# Editing a nanobody against an HscB-type co-chaperone

The target was a co-chaperone HscB C-terminal oligomerisation domain-containing protein from Saccharomycetales, possibly represented here by a single domain.

Target sequence: MSLLFKRFQSVKTPQIINFFKLFPKTTHSKILFQIDPKSLRKEYRSLQQQLHPDSNISHDDSIKYDDSKSSLLNKGYSTLKSSLLRSQHILELNGIDLSKDEVSKKYSLKDGELLFEILDIHENLENVNNEQELEPVKLENDERIAKSEAILNDLFNKQDYETAAVETIRLRYWWNIDNAIKNWEPGKPINLTH

Starting nanobody, numbered sequentially along the chain: QVQLVESGGGLVQAGGSLRLSCAASRRLSDDQGMAWFRQAPGKEREFVAKIRSRRGYATYGDSVKGRFTISRDNAEYLVYLQMDSLKPEDTAVYYCAASEGRIFTSYEKFYAYWGQGTQVTVSS

The two are predicted to dock like this:
């Protein structure tokens, strides 16, 4: 196999698009967990306007906007806006793909207390009879999310991706719990696994 | 109403172990949550551990995970805190607490009943 063919195969290997490079003003093209949400939103809106100019001067129908670039920008924004999706993206860029069940299971098994925490939270949610009783469960979970985000910021700054993968799985569960709280209804079953 | 009395505190060397007990004035039901909190001098009261029932799940504060174990006895009159690998930072007054209702968390404001506390001092 020629060196040129190996070079093309290396270029054609699945390339994970680095979404941090889509927002250079906000990220400086660096892989960072801590992102200024106002700067990201402002840059995203500016870039979308460049792809969809609101021009009353030009009605040239032969010029078509690249919908794939707009779709990519939307996915990049949605990913970097969310601390969970941002964390998963950083891990993916560093060789850890938590979208694969066997990988997620490997890292969840390293967290010996996670299952018991989930079961305790599930019991609280099953015992809620009204929205007032939901408030302490929500407050505790908001604290879990904030703590996991702070831990992840430190771990990514240290480039400790193995430990960050464990913490990202914890953060995923906390967001599942947040969704369950938001969608809570009397008598509705609660499923917090996966 | 339930009254809680802690015991088992004392002086211990770093790396040592200690077991605290909390005696309840009546049987603890599966509906009540039991917890341990602690307060070091000049600091806010800190969550240590909680447990629901004999078969319930225990959760722990980050500073004590892997070193402390909360448990209840079969008669449900006693709650224990087994403290291993003790550090000087574990020096505090330890309080036993019980919730009034079925929802209980790591927030102290959701606990209606409190013991008077027992001193734990860990020397270096």
């Amino acid at each position: 196999m020629s060196l040129l063919f190996k070079r093309f195969q290396s270029v054609k290997t699945p390339q994970i698009i680095n979404f941090f490079k889509l927002f250079p003003k906000t990220t400086h093209s660096k892989i960072l967990f801590q992102i200024d949400p106002k700067s990201l939103r402002k840059e995203y809106r500016s870039l979308q306007q460049q792809l969809h100019p609101d021009s009353n001067i030009s009605h040239d129908d032969s010029i078509k906007y690249d919908d794939s670039k707009s779709s990519l920008l939307n996915k990049g924004y949605s990913t970097l806006k969310s601390s969970l999706l941002r964390s998963q993206h950083i891990l993916e860029l560093n060789g850890i793909d938590l979208s694969k069940d066997e990988v997620s299971k490997k890292y969840s098994l390293k967290d010996g207390e996670l299952l018991f925490e989930i079961l305790d939270i599930h019991e609280n949610l099953e015992n809620v009879n009204n929205e007032q009783e939901l408030e302490p469960v929500k407050l505790e979970n908001d604290e879990r999310i904030a703590k996991s985000e702070a831990i992840l910021n430190d771990l990514f700054n240290k480039q400790d991706y193995e430990t960050a993968a464990v913490e990202t799985i914890r953060l995923r569960y906390w967001w599942n719990i947040d969704n369950a709280i938001k969608n809570w209804e009397p008598g509705k079953p609660i499923n917090l696994t996966h | 109403q339930v009254q809680l009395v802690e015991s088992g505190g004392g002086l211990v060397q770093a790396g040592g172990s200690l077991r605290l007990s909390c005696a309840a004035s009546r049987r603890l039901s599966d509906d009540q949550g039991m917890a341990w909190f602690r307060q070091a001098p000049g600091k806010e009261r800190e969550f240590v551990a909680k447990i629901r029932s004999r078969r319930g799940y225990a959760t722990y504060g980050d500073s004590v995970k892997g070193r402390f174990t909360i448990s209840r006895d079969n008669a449900e009159y006693l709650v224990y805190l087994q403290m291993d690998s003790l550090k000087p930072e574990d020096t505090a007054v330890y309080y036993c607490a019980a919730s009034e209702g079925r929802i209980f968390t790591s927030y102290e404001k959701f606990y209606a009943y409190w013991g008077q506390g027992t001193q734990v001092t860990v020397s270096s």

All structures here were computed, so every effect on binding is a prediction and not a measurement.

## 1. Binder positions 102 and 107

Changing Arg102 to Lys and Tyr107 to Phe, both in CDR3, was expected to enhance affinity over the starting design. Lys102 lay against the target's Asn127, as the arginine had. Phe107 gave up the tyrosine's hydrogen bonds to target Glu143 and the Leu139 backbone, but still rested on Leu139, Glu140 and Glu143. The ring may therefore have mattered more than its hydroxyl, although the contacts did not explain the gain. This mutant became the current lead.

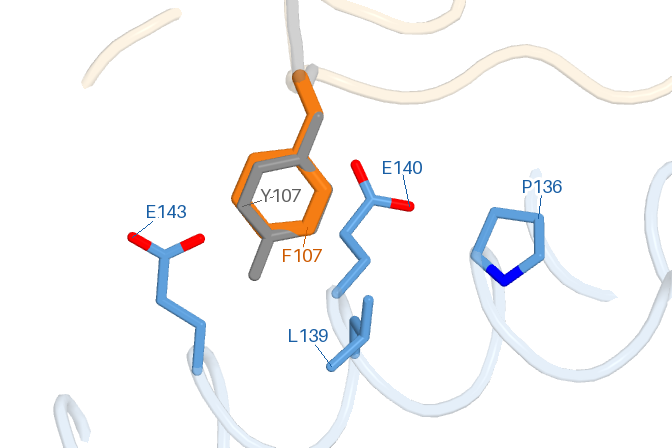
Tyr107 to Phe beside target Leu139, Glu140 and Glu143, with the old side chain gray, the new one orange and target residues blue. Here and below, any dashes link polar atoms that lie close in one sampled model; only those that persist from model to model count as bonds in the text.

## 2. Binder positions 31 and 57

Asp31 to Asn in CDR1, with Tyr57 to Phe in CDR2, left predicted affinity about the same. Asn31 removed a negative charge near the target's Glu123 but found no steady partner. Phe57 kept contact with target Leu119 and lost Asp120, while the binder's framework Lys65 lost its salt bridge to target Glu117. Relief of repulsion may have offset those losses. The current lead was retained.

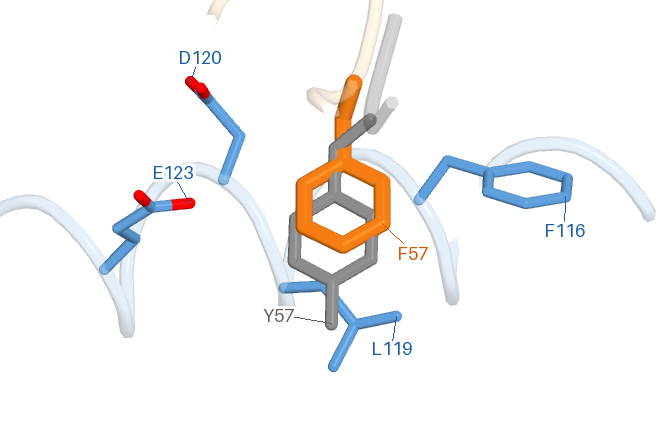
Tyr57 to Phe near target Phe116, Leu119 and Asp120.

## 3. Binder positions 52 and 107

A mutant combining Arg52 to Ser in CDR2 with Phe107 to Lys was predicted to destabilize the complex. The arginine had formed a salt bridge and a backbone hydrogen bond with the target's Asp120, touched Glu123 and hydrogen-bonded to Asn124. The short serine managed only a hydrogen bond to Glu123, and binder Arg55 lost its salt bridge to that residue.

Lys107 paired with target Glu143 but left Leu139 and Glu140, while binder Lys50 gained a salt bridge to Glu140. These new charge pairs apparently could not replace what the arginine and the ring had supplied. Neither edit was kept.

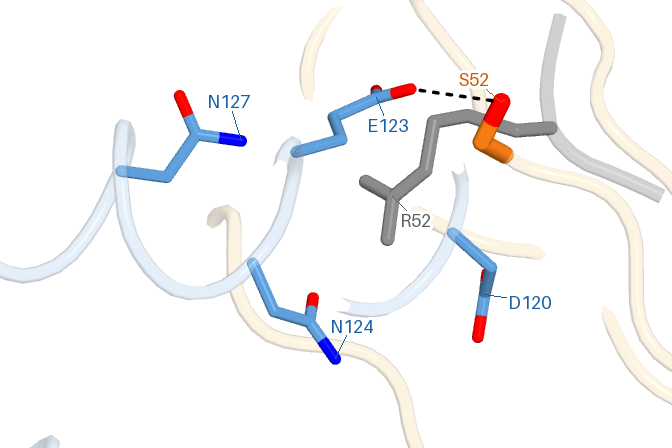
Arg52 to Ser among target Asp120, Glu123 and Asn124.

## 4. Binder positions 54 and 57

With Arg54 to Lys and Tyr57 to Phe, both in CDR2, the predicted stability of the complex was essentially unchanged. Lys54 did not maintain the arginine's salt bridge to the target's Glu123, and Phe57 again touched Leu119 but not Asp120. Neither lost contact appeared essential in this setting. The current lead stayed in place.

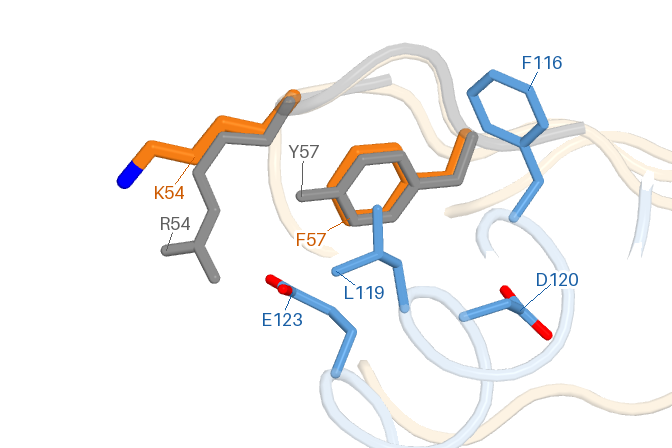
Arg54 to Lys and Tyr57 to Phe near target Leu119, Asp120 and Glu123.

## 5. Binder positions 104 and 109

The CDR3 edits Phe104 to Ser and Lys109 to Arg were together predicted to stabilize the complex. Position 104 bonded to the target's Asn124 through its backbone, which serine did just as phenylalanine had. Lys109 had only grazed target Leu139, whereas arginine, with its longer reach and broad charged tip, formed a salt bridge with Glu135.

Elsewhere, binder Lys50, Tyr57 and Phe110 gained contacts with target Glu140, Phe116 and Glu135, respectively. Binder Lys65 let go of target Glu113 and Glu117, and binder Arg52 lost its bond to the Asp120 backbone. The Arg109 bridge was a plausible source of the gain, though not an isolated one. This mutant became the current lead.

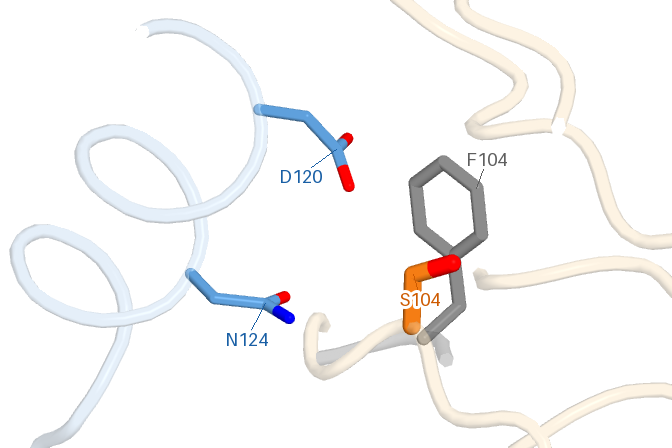
Phe104 to Ser near target Asp120 and Asn124.

## 6. Binder positions 55 and 110

Arg55 to Gly in CDR2, paired with Phe110 to Tyr in CDR3, was expected to reduce affinity. Glycine had no side chain to continue the salt bridge with the target's Glu123. Tyr110 hydrogen-bonded to target Glu135 and stayed on Pro136, but lost the phenylalanine's nonpolar contact with Leu139. Binder Tyr57 also slipped off target Phe116. Either edit could have been responsible, and both were dropped.

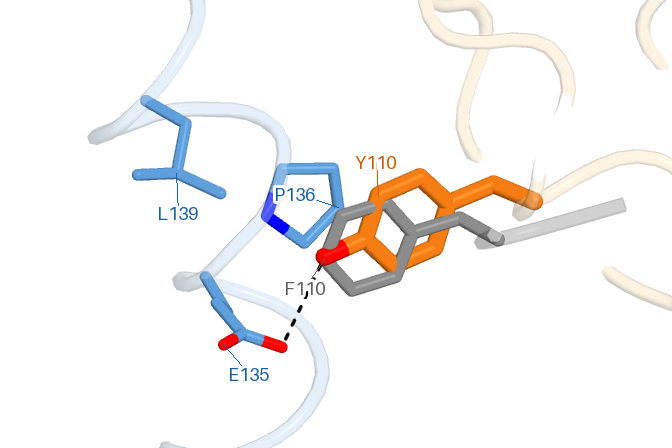
Phe110 to Tyr beside target Glu135, Pro136 and Leu139.

## 7. Binder positions 54 and 107

A large reduction in affinity was predicted for Arg54 to Leu with Phe107 to Glu. Leu54 lost the salt bridge to the target's Glu123, a loss tolerated in mutant 4. Glu107 abandoned the ring's contacts with target Leu139, Glu140 and Glu143 and put a negative charge near Glu143. Exchanging a fitted ring for repulsion was the likelier cause. The current lead was unchanged.

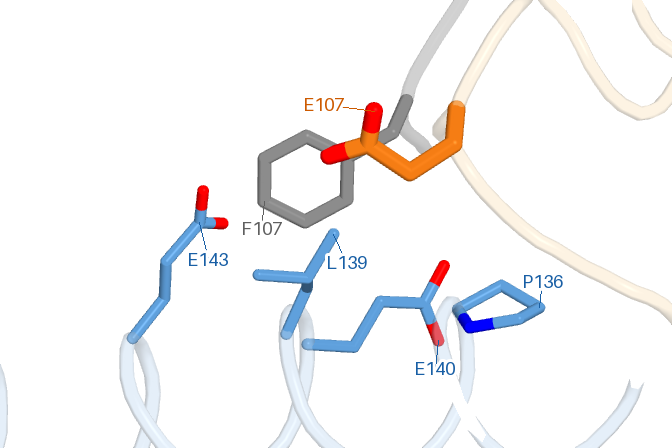
Phe107 to Glu facing target Leu139, Glu140 and Glu143.

## 8. Binder positions 54 and 57

Changing Arg54 to Thr and Tyr57 to Arg was predicted to destabilize the complex. Thr54 had no steady target contact, and binder Arg55 also disengaged, so both neighbors lost their salt bridges to the target's Glu123. Arg57 touched target Phe116 but lost Asp120, despite their opposite charges. A positive charge near an acidic surface evidently did not guarantee a salt bridge. The mutant was set aside.

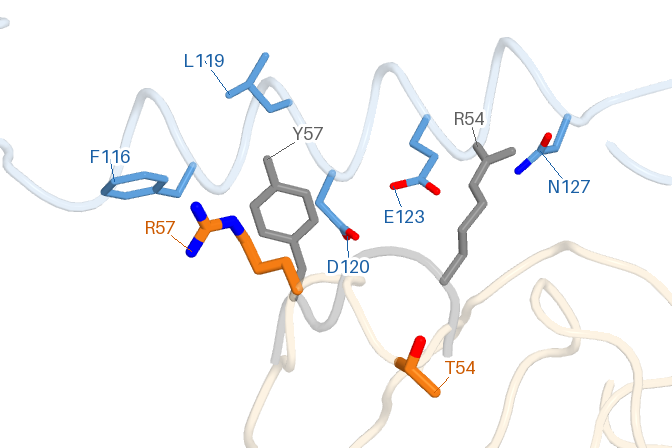
Arg54 to Thr and Tyr57 to Arg near target Phe116, Asp120 and Glu123.

## 9. Binder positions 57 and 106

Tyr57 to Asn, together with Ser106 to Asn in CDR3, was expected to reduce affinity sharply. The smaller, polar Asn57 lost the ring's contacts with the target's Phe116 and Asp120. Asn106 kept the backbone hydrogen bond to target Glu140, but its side chain merely leaned on that residue where serine had hydrogen-bonded. Both losses may have contributed, and neither edit was carried forward.

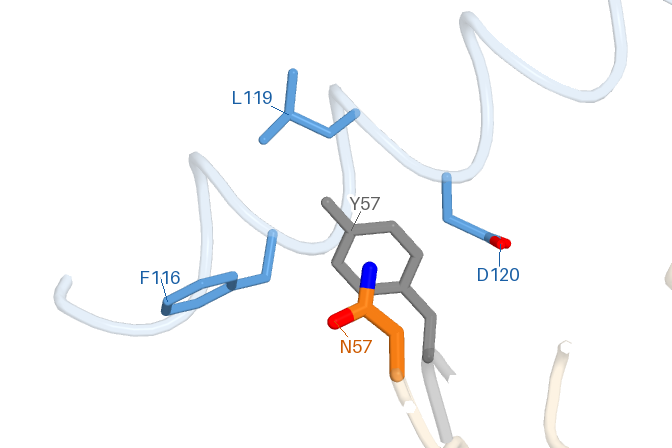
Tyr57 to Asn near target Phe116, Leu119 and Asp120.

## 10. Binder positions 103 and 105

Two CDR3 edits, Ile103 to Val and Thr105 to Trp, were predicted to destabilize the complex severely. Isoleucine had nestled among the target's Asn124, Asn127, Val128 and Pro136, while valine, one carbon smaller, reached only Asn127. Trp105 touched target Pro136 as threonine had, gaining no partner for its bulk. Valine may have underfilled its site, or tryptophan may have pushed the loop out of place. The current lead was kept.

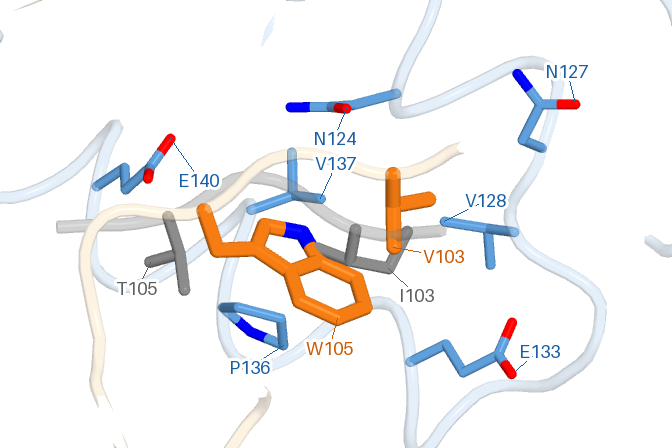
Ile103 to Val and Thr105 to Trp among target Asn124, Asn127, Val128 and Pro136.

## 11. Binder positions 57 and 109

For Tyr57 to Arg with Arg109 to His, the expectation was greatly reduced affinity. Arg57 again held the target's Phe116 without Asp120. Histidine, shorter and mostly uncharged at neutral pH, lost the salt bridge from position 109 to target Glu135. New contacts from binder Ile103 to target Glu133 and from binder Thr105 to target Glu140 apparently did not compensate. Both edits were discarded.

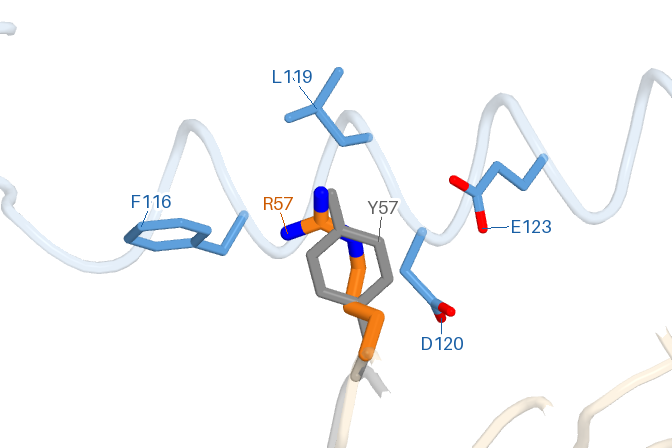
Tyr57 to Arg beside target Phe116, Leu119 and Asp120.

## 12. Binder positions 104 and 105

The mutant carrying Ser104 to Leu and Thr105 to Pro was expected to reduce affinity. Local contacts did not explain this, since Leu104 kept the backbone bond to the target's Asn124 and Pro105 stayed against Pro136. Farther away, binder Arg52 and Thr59 gained contacts with target Asp120, while binder Tyr57 and Phe110 lost target Phe116 and Glu135, respectively. Proline's constrained backbone may have altered how the loop sat. The current lead remained.

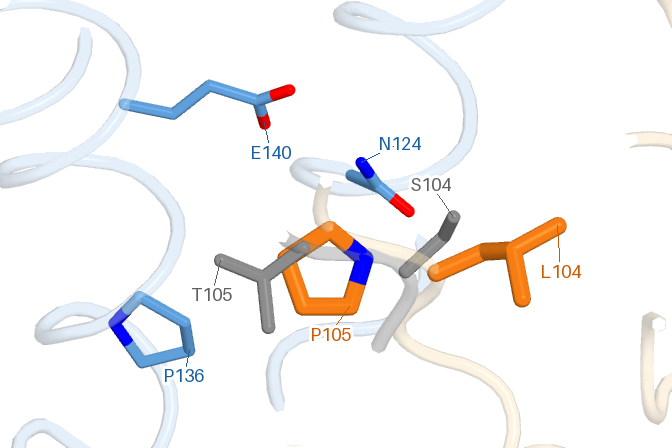
Ser104 to Leu and Thr105 to Pro near target Asn124, Pro136 and Glu140.

## 13. Binder positions 57 and 103

Tyr57 to Phe with Ile103 to Arg was predicted to destabilize the complex greatly. The mutant could not be placed reliably on the target, so its contacts were unknown. Phe57 had been tolerated in mutants 2 and 4, which cast suspicion on Arg103. A long, charged side chain probably suited the space by target Val128 and Pro136 poorly. The edits were not kept.

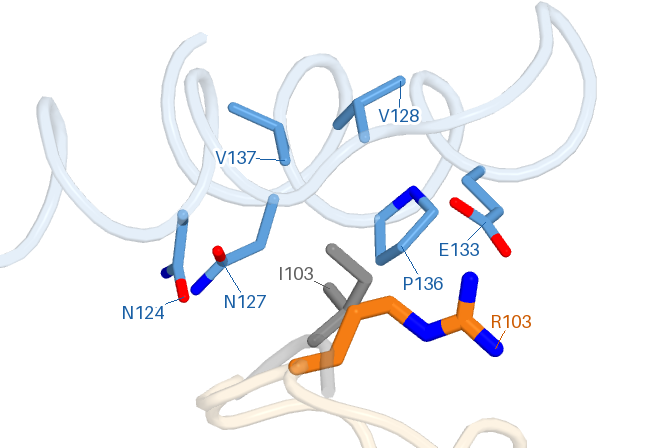
Ile103 to Arg with target Asn124, Asn127, Val128 and Pro136.

## 14. Binder positions 31 and 33

In CDR1, Asp31 to Asn and Gly33 to Pro were together expected to enhance affinity. Asp31 had no steady contact in the current lead, whereas the neutral asparagine hydrogen-bonded to the target's Glu123. Position 33 made no steady target contact before or after. Binder Arg52 regained its bond to the target's Asp120 backbone and binder Ile103 reached target Glu133, although binder Ser106 lost its side-chain bond to target Glu140.

Asn31 had formed no such bond in mutant 2, so proline may have helped by shaping the loop, though the mutants also differed elsewhere. This one became the current lead.

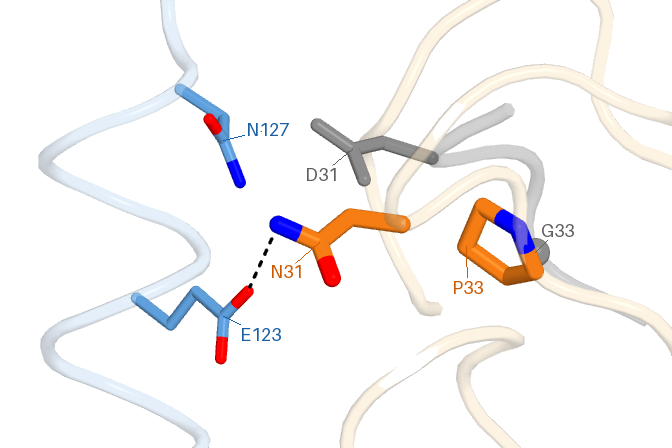
Asp31 to Asn and Gly33 to Pro near target Glu123 and Asn127.

## 15. Binder positions 50 and 103

Strong destabilization of the complex was predicted for Lys50 to Arg in CDR2 with Ile103 to His. Arg50 kept the salt bridge to the target's Glu140 and added one to Asp120, but approached the like charge of target Arg144. His103 touched target Asn127, Val128 and Glu133 while losing Asn124 and Pro136. A flat, polar ring may have fitted less well than branched isoleucine. The current lead was retained.

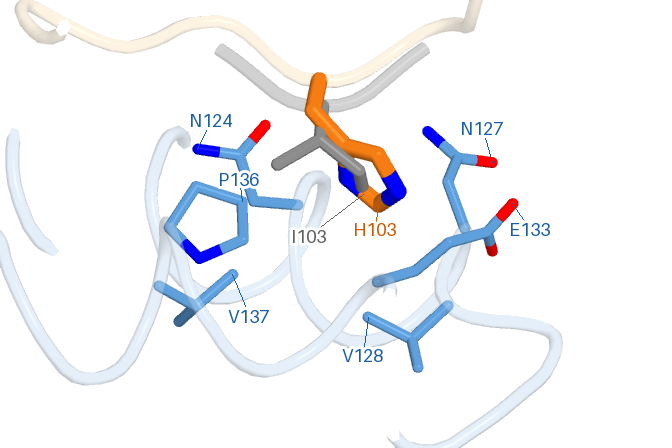
Ile103 to His among target Asn124, Asn127, Val128, Glu133 and Pro136.

## 16. Binder positions 57 and 109

Combining Tyr57 to Phe with Arg109 to Ser was expected to reduce affinity. Phe57 preserved the tyrosine's contacts with the target's Phe116, Glu117 and Asp120, while Ser109 lost the salt bridge to Glu135. Binder Ile103 and Phe110 also lost target Pro136 and Leu139, respectively. Given the earlier tolerance of Phe57, removing the arginine was the more probable cause. The mutant was dropped.

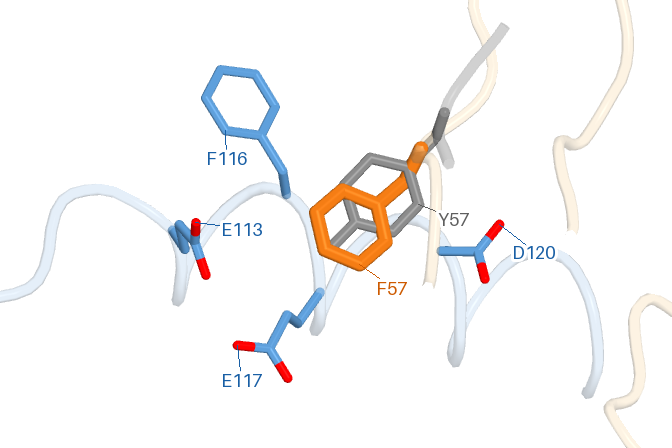
Tyr57 to Phe against target Phe116, Glu117 and Asp120.

## 17. Binder positions 50 and 103

Lys50 to His with Ile103 to Tyr was expected to reduce affinity drastically. No trustworthy binding arrangement emerged, leaving the explanation to inference. Histidine was unlikely to sustain the salt bridge to the target's Glu140, and tyrosine may have been too bulky for the isoleucine's site. Neither edit was adopted.

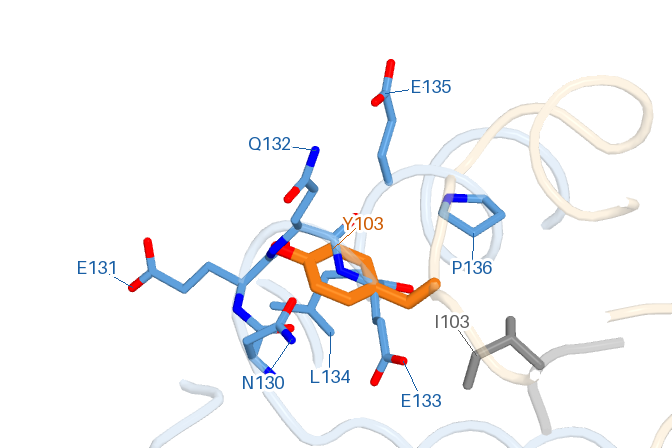
Ile103 to Tyr, laid onto the earlier design's pose, near target Glu133, Leu134, Glu135 and Pro136.

## 18. Binder positions 52 and 107

Arg52 to Tyr with Phe107 to Tyr was predicted to destabilize the complex markedly. Tyr52 touched the target's Glu123 and hydrogen-bonded to Asn127, but lost the arginine's salt bridges to Asp120 and Glu123 and its bond to Asn124. Tyr107 restored the original hydrogen bonds to target Leu139 and Glu143. As in mutant 3, losing a charged residue that linked neighboring helical turns probably did much of the damage. The current lead stood.

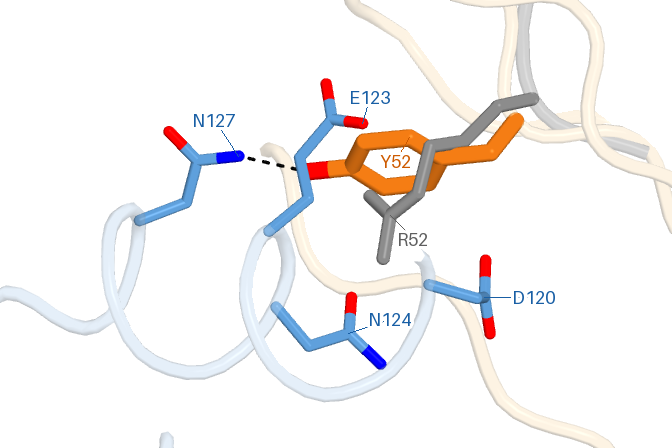
Arg52 to Tyr among target Asp120, Glu123, Asn124 and Asn127.

## The final design

Mutant 14 was the best overall, with greatly enhanced predicted affinity over the start and a moderately confident modeled interface. It carried Asp31 to Asn, Gly33 to Pro, Arg102 to Lys, Phe104 to Ser, Tyr107 to Phe and Lys109 to Arg.

Final sequence: QVQLVESGGGLVQAGGSLRLSCAASRRLSDNQPMAWFRQAPGKEREFVAKIRSRRGYATYGDSVKGRFTISRDNAEYLVYLQMDSLKPEDTAVYYCAASEGKISTSFERFYAYWGQGTQVTVSS

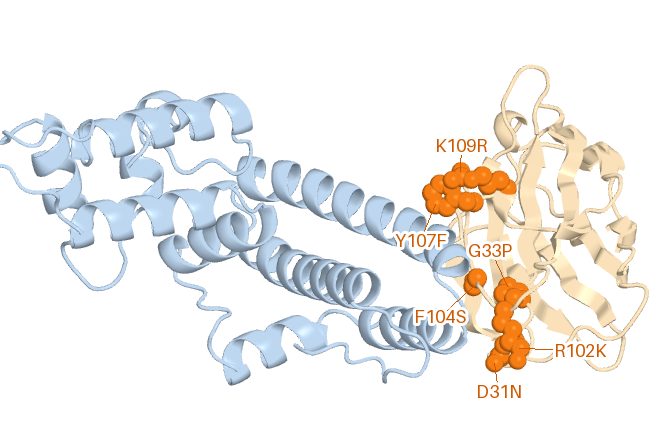
The final complex, with the target pale blue, the binder pale orange and side chains that differ from the start as orange spheres.

## What this target wants from a binder

Because edits came in pairs, individual preferences remained inferences. On this acidic, largely helical surface, the predictions favored well-placed positive charges: binder Arg52 at target Asp120 and Glu123, binder Arg109 at target Glu135, and binder Lys50 at target Glu140. Neutral Asn31, accompanied by Pro33, gave the binder another link to target Glu123.

They also favored closely fitting nonpolar groups. Binder Ile103 suited the site by target Val128 and Pro136, and every mutant replacing it had much lower predicted affinity. Binder position 57 suited an aromatic ring against target Phe116, and binder Phe107 and Phe110 covered the area around target Leu139. Binder positions 104 and 106 bonded to target Asn124 and Glu140 through their backbones, and small serines sufficed.

The predictions argued against a charge at binder position 107, especially a negative one, and against tryptophan or proline at 105. Above all, they disfavored giving up Arg52, Arg109, Ile103 or the ring at 57, even when the mutant gained hydrogen bonds or salt bridges in exchange.